Researcher: The target is a YkgJ family cysteine cluster protein from Pyrococcus: MERLLAKINLKTGELDVIDEDFRFKCIDNCGKCCIENDVPLRDEDIERIKELGYDEDYFVDFTKMVYRGSNFLGYTIKKRPFDDACVFLDPETKMCRIYENRPLACRIYPFKLVKHGDELEIYVRDVDCPGINHPEGVPV

The starting nanobody, numbered sequentially along its chain: QVQLQESGGGLVQPGGSLRLSCAASGSISSLNKMGWYRQPPGKQREWVATINRDGLLFYADSVKGRFAISRDNAKNTVYLQMNDLKPEDTAVYYCNAKKGNTSSWGQGTQVTVSS

The predicted pose of the binder on its target:
């Protein structure tokens, strides 16, 4: 089950930490989410990656559309046929070639953000990410 | 490993509709994603649609606006509503479920769109 970690008051910015023991560290040479996830791209993500010098045809999969209900949200990041991994995952080092400029979905993963009025709840997903509860990780 | 059983296939005229069902042997609420693939005659299996744990819906461009994936967690069932069917939609449709590195497939249900 997803586990509640913290709440943020969106008007004051106040952080209410629920799970004070939680730690997270994105592990070098992992790459699991780059293989497992279908990553939606916002327009802002596309423009940011284009500013790095990449052509849209290299990294946008225009054949995979993303919806929430009837609302079109955009397209997904392209994956390589030979290993089904994101085009930006280095197959030797297992590091993201654009880590500091990665899509919002990748920046938030493995967390889930839920808005209730002026309150933002932060959950950790029930997924196989070795960074979850990593002893050298950072707190919420 | 969850067991999957598809149903709802059949013969339909072009422009018609079918609703496919995929019943799971266990709870689907803990699965990372479920989806539909199809294998047209003489061709490789191709992806059609996915619903992930967060409720995001992913569609292949070829079924845009015609197909809708949904789920009912209480019935442990995923659906594919197929509208405005065309002869090129003729295929065996397979349900797929994923949790972590484990992938489960159904046996398939035949959909034939012919006049």
């Amino acid at each position: 089950m997803e586990r509640l970690l913290a709440k943020i008051n969106l008007k004051t910015g106040e952080l209410d930490v629920i799970d004070e023991d939680f730690r997270f560290k994105c592990i070098d040479n992992c790459g699991k989410c780059c293989i497992e996830n279908d990553v939606p791209l916002r327009d802002e993500d596309i423009e940011r990656i284009k500013e790095l010098g990449y052509d849209e045809d290299y990294f946008v999969d225009f054949t995979k559309m993303v919806y929430r209900g009837s609302n079109f949200l955009g397209y997904t990041i392209k994956k390589r046929p030979f290993d089904d991994a994101c085009v930006f995952l280095d197959p030797e080092t297992k590091m993201c070639r654009i880590y500091e400029n990665r899509p919002l979905a990748c920046r938030i993963y493995p967390f889930k953000l839920v808005k209730h009025g002026d309150e933002l709840e932060i959950y950790v997903r029930d997924v196989d990410c070795p960074g979850i509860n990593h002893p050298e990780g950072v707190p919420v | 490993q969850v067991q999957l059983q598809e149903s709802g296939g059949g013969l339909v005229q072009p422009g018609g509709s079918l609703r496919l069902s995929c019943a799971a042997s266990g709870s689907i609420s803990s699965l990372n994603k479920m989806g539909w693939y199809r294998q047209p005659p003489g061709k490789q299996r191709e992806w059609v649609a996915t619903i992930n744990r967060d409720g995001l819906l992913f569609y292949a461009d070829s079924v845009k606006g015609r197909f809708a994936i949904s789920r009912d967690n209480a019935k442990n069932t995923v659906y594919l509503q197929m509208n405005d069917l065309k002869p090129e939609d003729t295929a065996v449709y397979y349900c797929n479920a994923k949790k972590g590195n484990t992938s489960s497939w159904g046996q398939g249900t035949q959909v034939t769109v012919s006049s």

Modeller: All structures and changes in binding here are a computational model's predictions, not measurements.

Researcher: The first mutant is L57M, in the nanobody's CDR2. L57 hydrogen-bonds backbone to backbone with the target's Y67, and its side chain rests against Y67 and G69. What does methionine do?

Modeller: Predicted binding is reduced, so the starting sequence remains the working design. M57 keeps the backbone bond but loses the side-chain packing. The more flexible methionine probably settles less well on this strand and offers nothing in exchange.

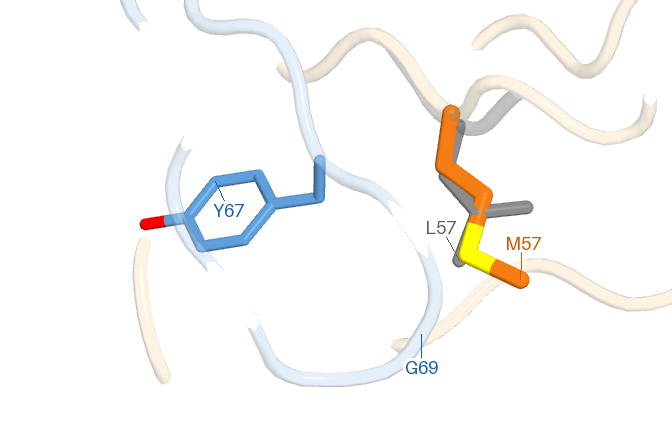
L57M beside the target's Y67 and G69, with the old side chain in gray, the new one in orange and target residues in blue. Dashes in these pictures mark polar contacts in a single prediction; a bond that most other predictions lack is treated as absent in the text.

Researcher: What about N32G+Y59N? N32 in CDR1 has no stable contact with the target. Y59 in CDR2 pairs its backbone with the target's M65 and leans on Y67.

Modeller: That mutant is inferior by the score. G32 also makes no lasting contact, and N59 retains both partners. The nanobody's K33 gains a hydrogen bond to the backbone of the target's E36, but sits near the like-charged K79. Losing the aromatic ring or loosening CDR1 could each hurt, and this pair cannot separate them.

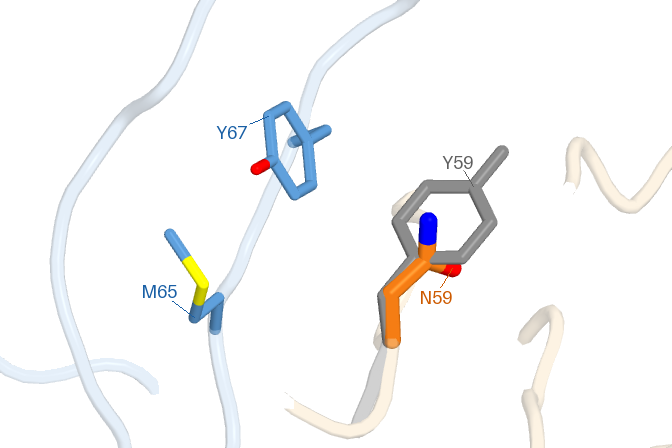
Y59N with the target's M65 and Y67.

Researcher: And D54N+Y59L? Y59 again starts against M65 and Y67. D54 in CDR2 forms a salt bridge with the target's R125 and a backbone hydrogen bond to R68, with the acidic E2 nearby.

Modeller: Predicted affinity is lower. L59 keeps the tyrosine's contacts. N54 holds on to R68 and removes the like-charge pairing with E2, but its link to R125 becomes an ordinary hydrogen bond. The lost charge attraction is a plausible cause, though the swap at 59 may contribute.

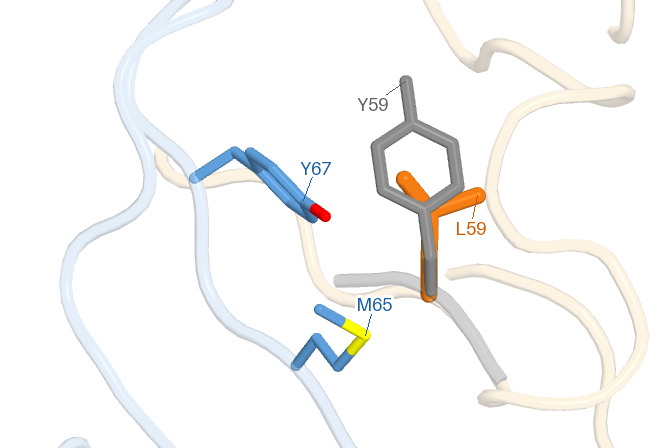
Y59L with the target's M65 and Y67.

Researcher: L57K puts a positive charge where leucine meets the target's Y67 and G69. How does it fare?

Modeller: Predicted binding is greatly reduced. The model finds no reliable placement for the nanobody, so there are no new contacts to interpret. Tucking a charge against an aromatic ring and a glycine may cost too much in lost contact with water.

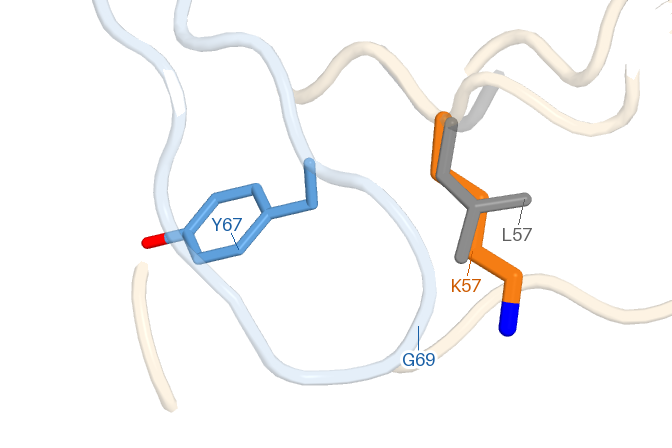
L57K with the target's Y67 and G69.

Researcher: Next door in CDR2, L56 nestles against the target's V66 and R68. What happens with L56A?

Modeller: The mutant is far inferior by the score, and its binding arrangement is uncertain. Leucine can cover both a valine and the hydrocarbon stem of an arginine. Alanine's methyl group is probably too short to do that job.

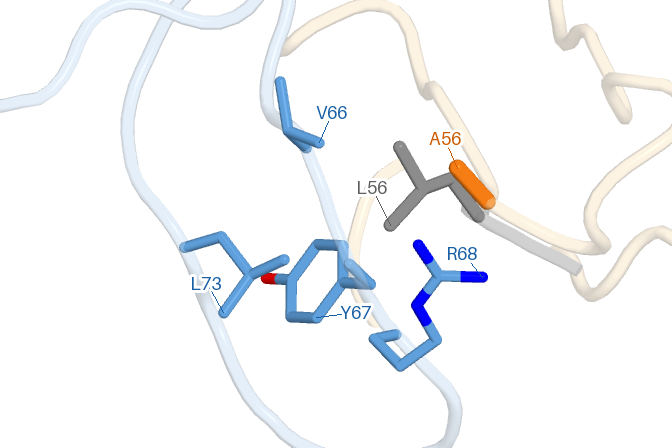
L56A amid the target's V66, Y67, R68 and L73.

Researcher: How about L57D, a negative charge in place of the leucine lying on the target's Y67 and G69?

Modeller: Predicted affinity is much lower, again without a trustworthy model of the complex. Since lysine also fares badly, the likely problem is charge of either sign at this spot. The working design is still the starting sequence.

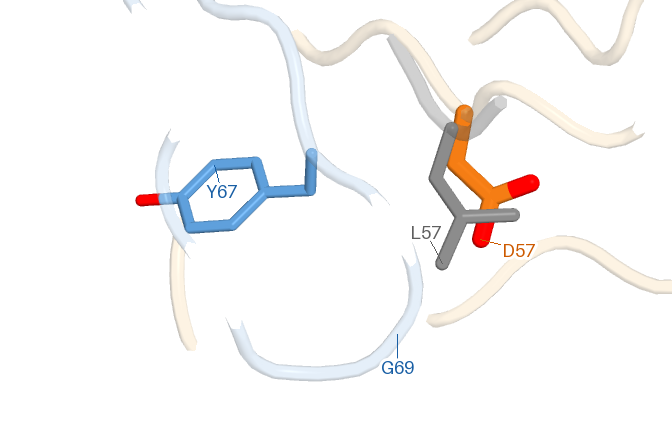
L57D with the target's Y67 and G69.

Researcher: In CDR3, N101 only grazes the target's E36, and T102 makes no consistent contact. What does N101S+T102D give?

Modeller: Predicted binding is improved, and both swaps enter the working design. S101 still just brushes E36, and D102 has no steady partner, so the contacts don't explain the gain. Loop shape or overall charge might matter, but neither swap can be credited alone.

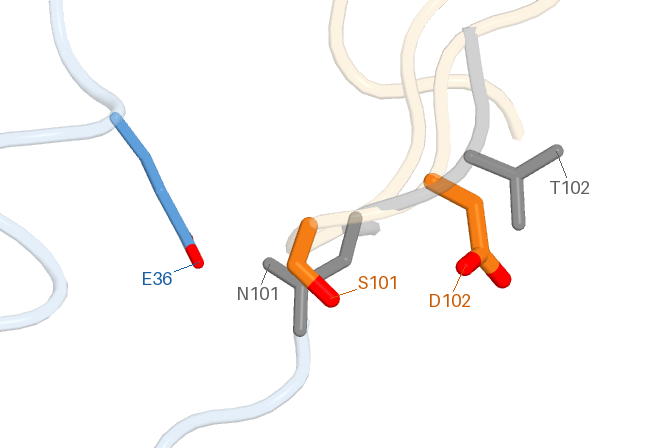
N101S+T102D near the target's E36.

Researcher: From there, take D54Y+L56F. Aromatic rings replace the aspartate that holds the target's R125 and R68, and the leucine against V66 and R68.

Modeller: By the score, this one is far inferior, and no dependable complex emerges. Tyrosine cannot form the salt bridge, and the bulky rings may crowd the CDR2 turn. Either swap could be responsible, so phenylalanine at 56 remains an open question.

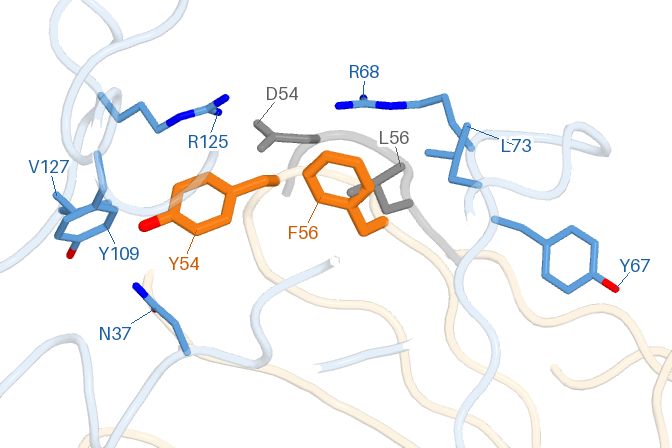
D54Y+L56F among the target's N37, Y67, R68, L73, Y109, R125 and V127.

Researcher: K33 in CDR1 makes a salt bridge with the target's D38 and a hydrogen bond to the E36 backbone, although it lies close to the positive K79. What comes of K33N?

Modeller: Predicted binding is sharply reduced. The model can no longer position the nanobody with confidence. Asparagine lacks lysine's reach and charge, which suggests that the attraction to this acidic patch is worth much more than any repulsion from K79.

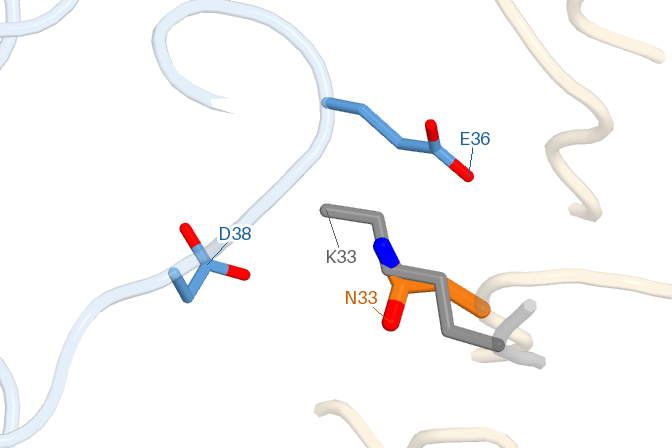
K33N with the target's E36 and D38.

Researcher: Beside it, N32 now makes glancing contact with the target's V127. What about N32D?

Modeller: Predicted affinity is higher, so D32 joins S101 and D102 in the working design. It lightly touches the target's D126 and V127 and forms no new salt bridge. Those contacts give no clear reason for the gain, and an effect on the shape of CDR1 is only a guess.

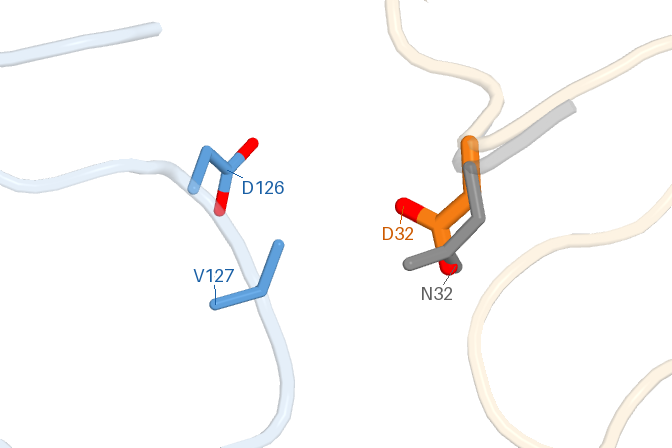
N32D with the target's D126 and V127.

Researcher: F58 in CDR2 sits against the target's D38, K64, V66 and T76. How does F58L compare?

Modeller: It is far inferior by the score. L58 still reaches D38 and V66 but loses the target's K64 and T76. A broad, flat ring seems to span this surface in a way that leucine cannot, although both are hydrophobic.

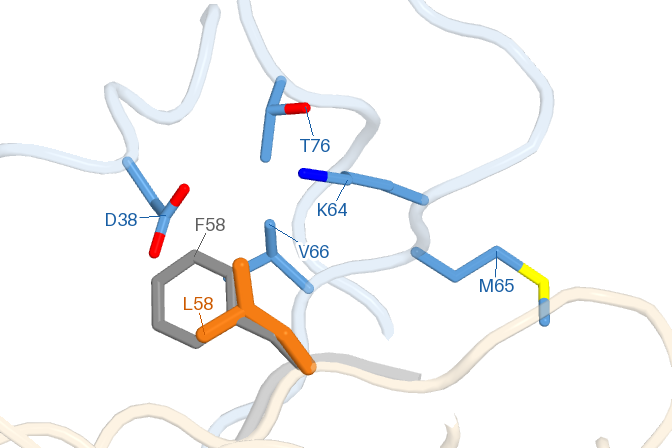
F58L with the target's D38, K64, M65, V66 and T76.

Researcher: Now D54N by itself. The aspartate still has its salt bridge to the target's R125 and its backbone bond to R68.

Modeller: Predicted affinity is much lower than for the working design. N54 preserves the R68 bond and hydrogen-bonds to R125, but the salt bridge is gone. Asparagine and aspartate are nearly the same shape, so this points to the negative charge as the valuable feature.

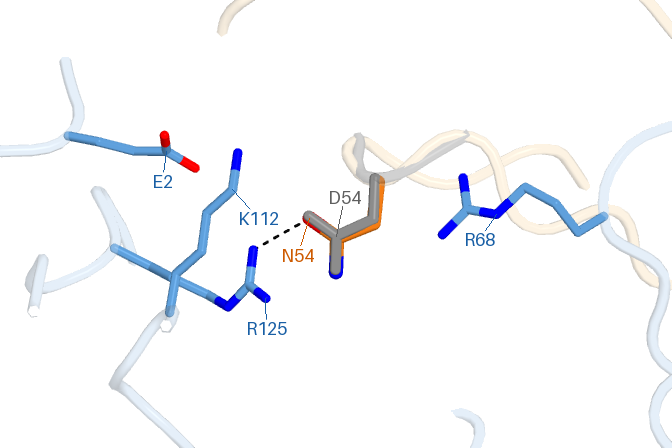
D54N with the target's E2, R68, K112 and R125.

Researcher: D32 only skims the target's D126 and V127. What does the larger side chain in D32F do?

Modeller: Predicted binding is reduced, and aspartate stays. F32 does lie against the target's E36 and V127, so added contact is no guarantee of a gain. The ring may be shielding the charged E36 from water without giving it a polar partner.

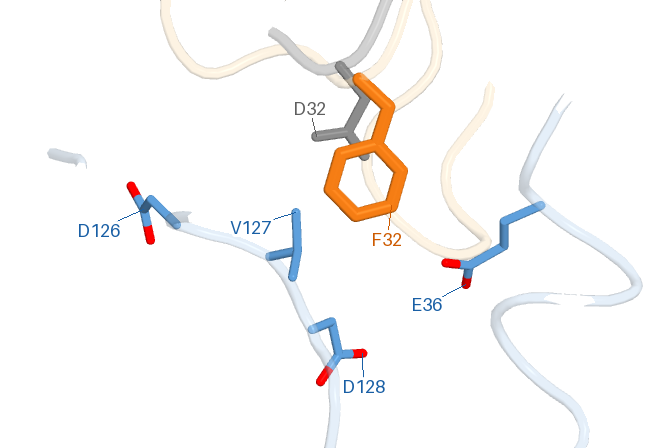
D32F with the target's E36, D126, V127 and D128.

Researcher: D54E lengthens the acid that pairs with the target's R125 and bonds through the backbone to R68. What is the result?

Modeller: The mutant is inferior by the score. E54 keeps both interactions and also lies along R125, so no missing contact accounts for the drop. The longer chain may pay more to hold its position, or suit the turn less well. Charge alone appears insufficient here.

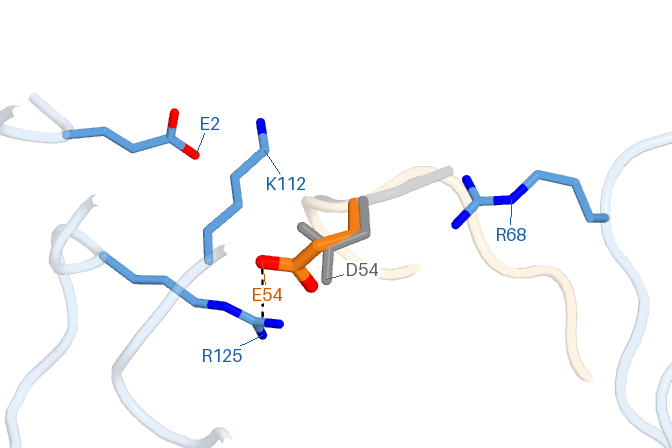
D54E with the target's E2, R68, K112 and R125.

Researcher: R53 in CDR2 began with a salt bridge to the target's D126, and in the working design it only hydrogen-bonds to that residue's backbone. What about R53S?

Modeller: This mutant is superior by the score, and S53 is carried forward. Serine gives up D126 and hydrogen-bonds to the target's R125 instead. A small hydroxyl side chain probably suits that arginine better than another long, positive one does.

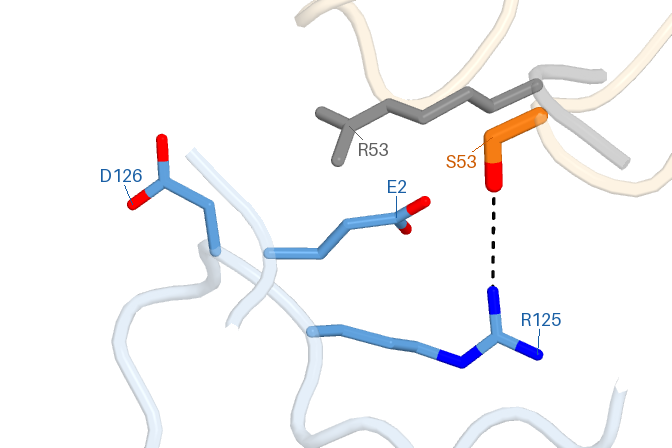
R53S with the target's E2, R125 and D126.

Researcher: L57 still has its backbone bond to the target's Y67 and its side chain on Y67 and G69. How does L57Q do?

Modeller: Predicted binding is essentially unchanged, so the working design keeps leucine. Q57 retains the Y67 bond and trades the packing for a hydrogen bond to the G69 backbone. That probably supplies the compensation methionine lacks, without the charge of lysine or aspartate.

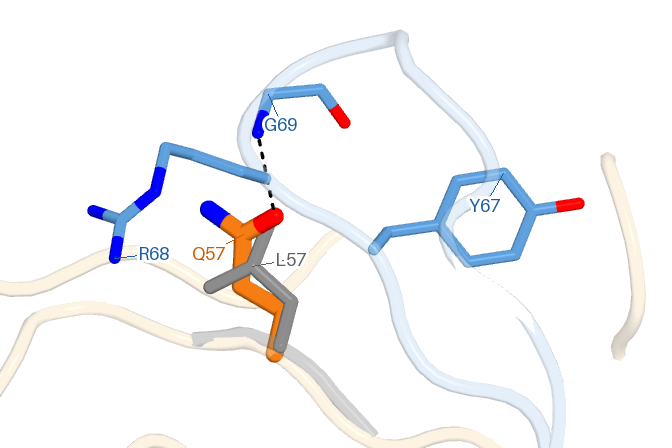
L57Q with the target's Y67, R68 and G69.

Researcher: Consider S53I+S101R. S53 hydrogen-bonds to the target's R125, while S101 in CDR3 is in faint contact with E36.

Modeller: Predicted affinity is lower, and both serines stay. I53 has no hydroxyl and merely brushes R125. R101 only grazes E36, forming no salt bridge despite the opposite charges. The lost hydrogen bond is a reasonable suspect, but the swaps are not separated.

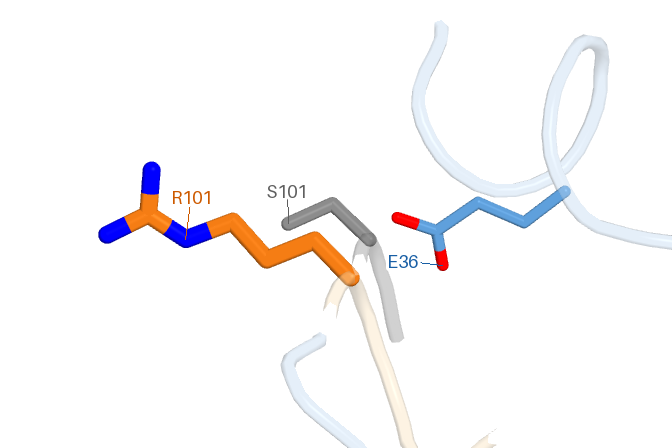
S101R with the target's E36.

Researcher: And G55Y+S101D? G55 in CDR2 lightly touches the target's Y67 and R68, and S101 does the same with E36.

Modeller: Predicted binding is reduced, so neither swap is kept. Y55 makes the same marginal contacts as glycine, while D101 lies close to the target's acidic E36 and D128. Charge repulsion could explain the loss, as could removing a flexible glycine from the turn.

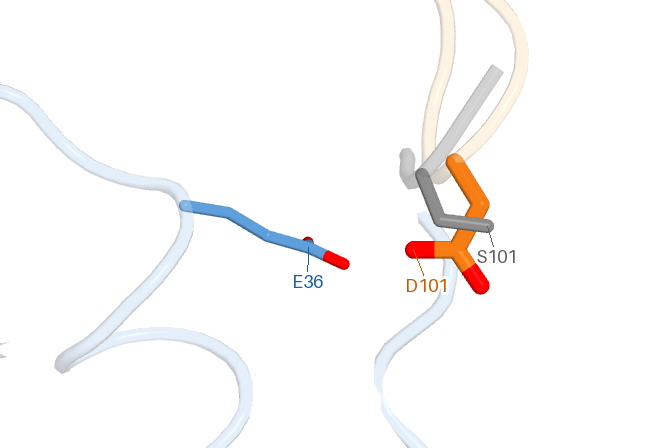
S101D with the target's E36.

Researcher: Which design comes out best overall?

Modeller: The one carrying N32D+R53S+N101S+T102D. Its predicted affinity is much higher than that of the starting nanobody, and its interface is modelled with confidence. Its sequence is: QVQLQESGGGLVQPGGSLRLSCAASGSISSLDKMGWYRQPPGKQREWVATINSDGLLFYADSVKGRFAISRDNAKNTVYLQMNDLKPEDTAVYYCNAKKGSDSSWGQGTQVTVSS

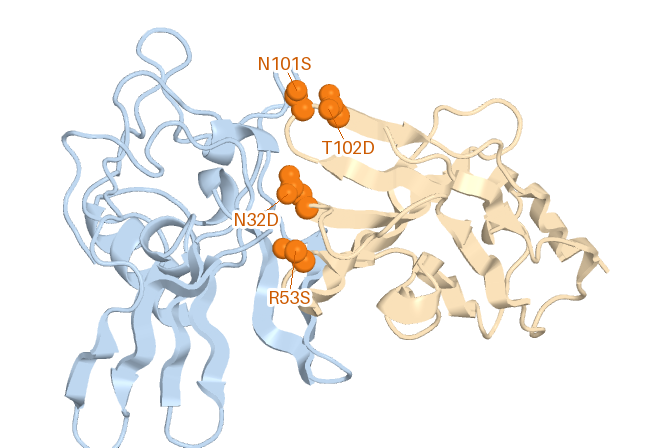
The whole final complex, with the target in pale blue, the nanobody in pale orange and side chains that differ from the start as orange spheres.

Researcher: So what does this target want from a binder?

Modeller: The predictions favor a CDR2 that runs along the target's stretch from T63 to G69, held by backbone bonds from the nanobody's L57, Y59 and framework D61. They favor leucine's bulk at 56 over alanine, an aromatic ring at 58, and leucine or neutral glutamine at 57. Y59 is replaced only alongside other swaps, so its ring's value is less certain. The nanobody's framework W47 and K64 rest against the target's K64 and M65 respectively, though neither is varied.

Around that core, the model favors matched polar partners: lysine at 33 for the target's D38 and E36, and aspartate at 54 with serine at 53 for R125. In the final complex, the nanobody's K99 also forms a salt bridge with D126. The gains from D32 and from the S101 and D102 pair have no clear explanation in the contacts, and D32 even ends up near the like-charged E36.

The predictions argue against charge or methionine at 57, shrinking 56 or 58, neutralizing 33 or 54, lengthening the acid at 54, and placing phenylalanine at 32. They favor preserving the central contacts and making small polar changes at the edges of the interface.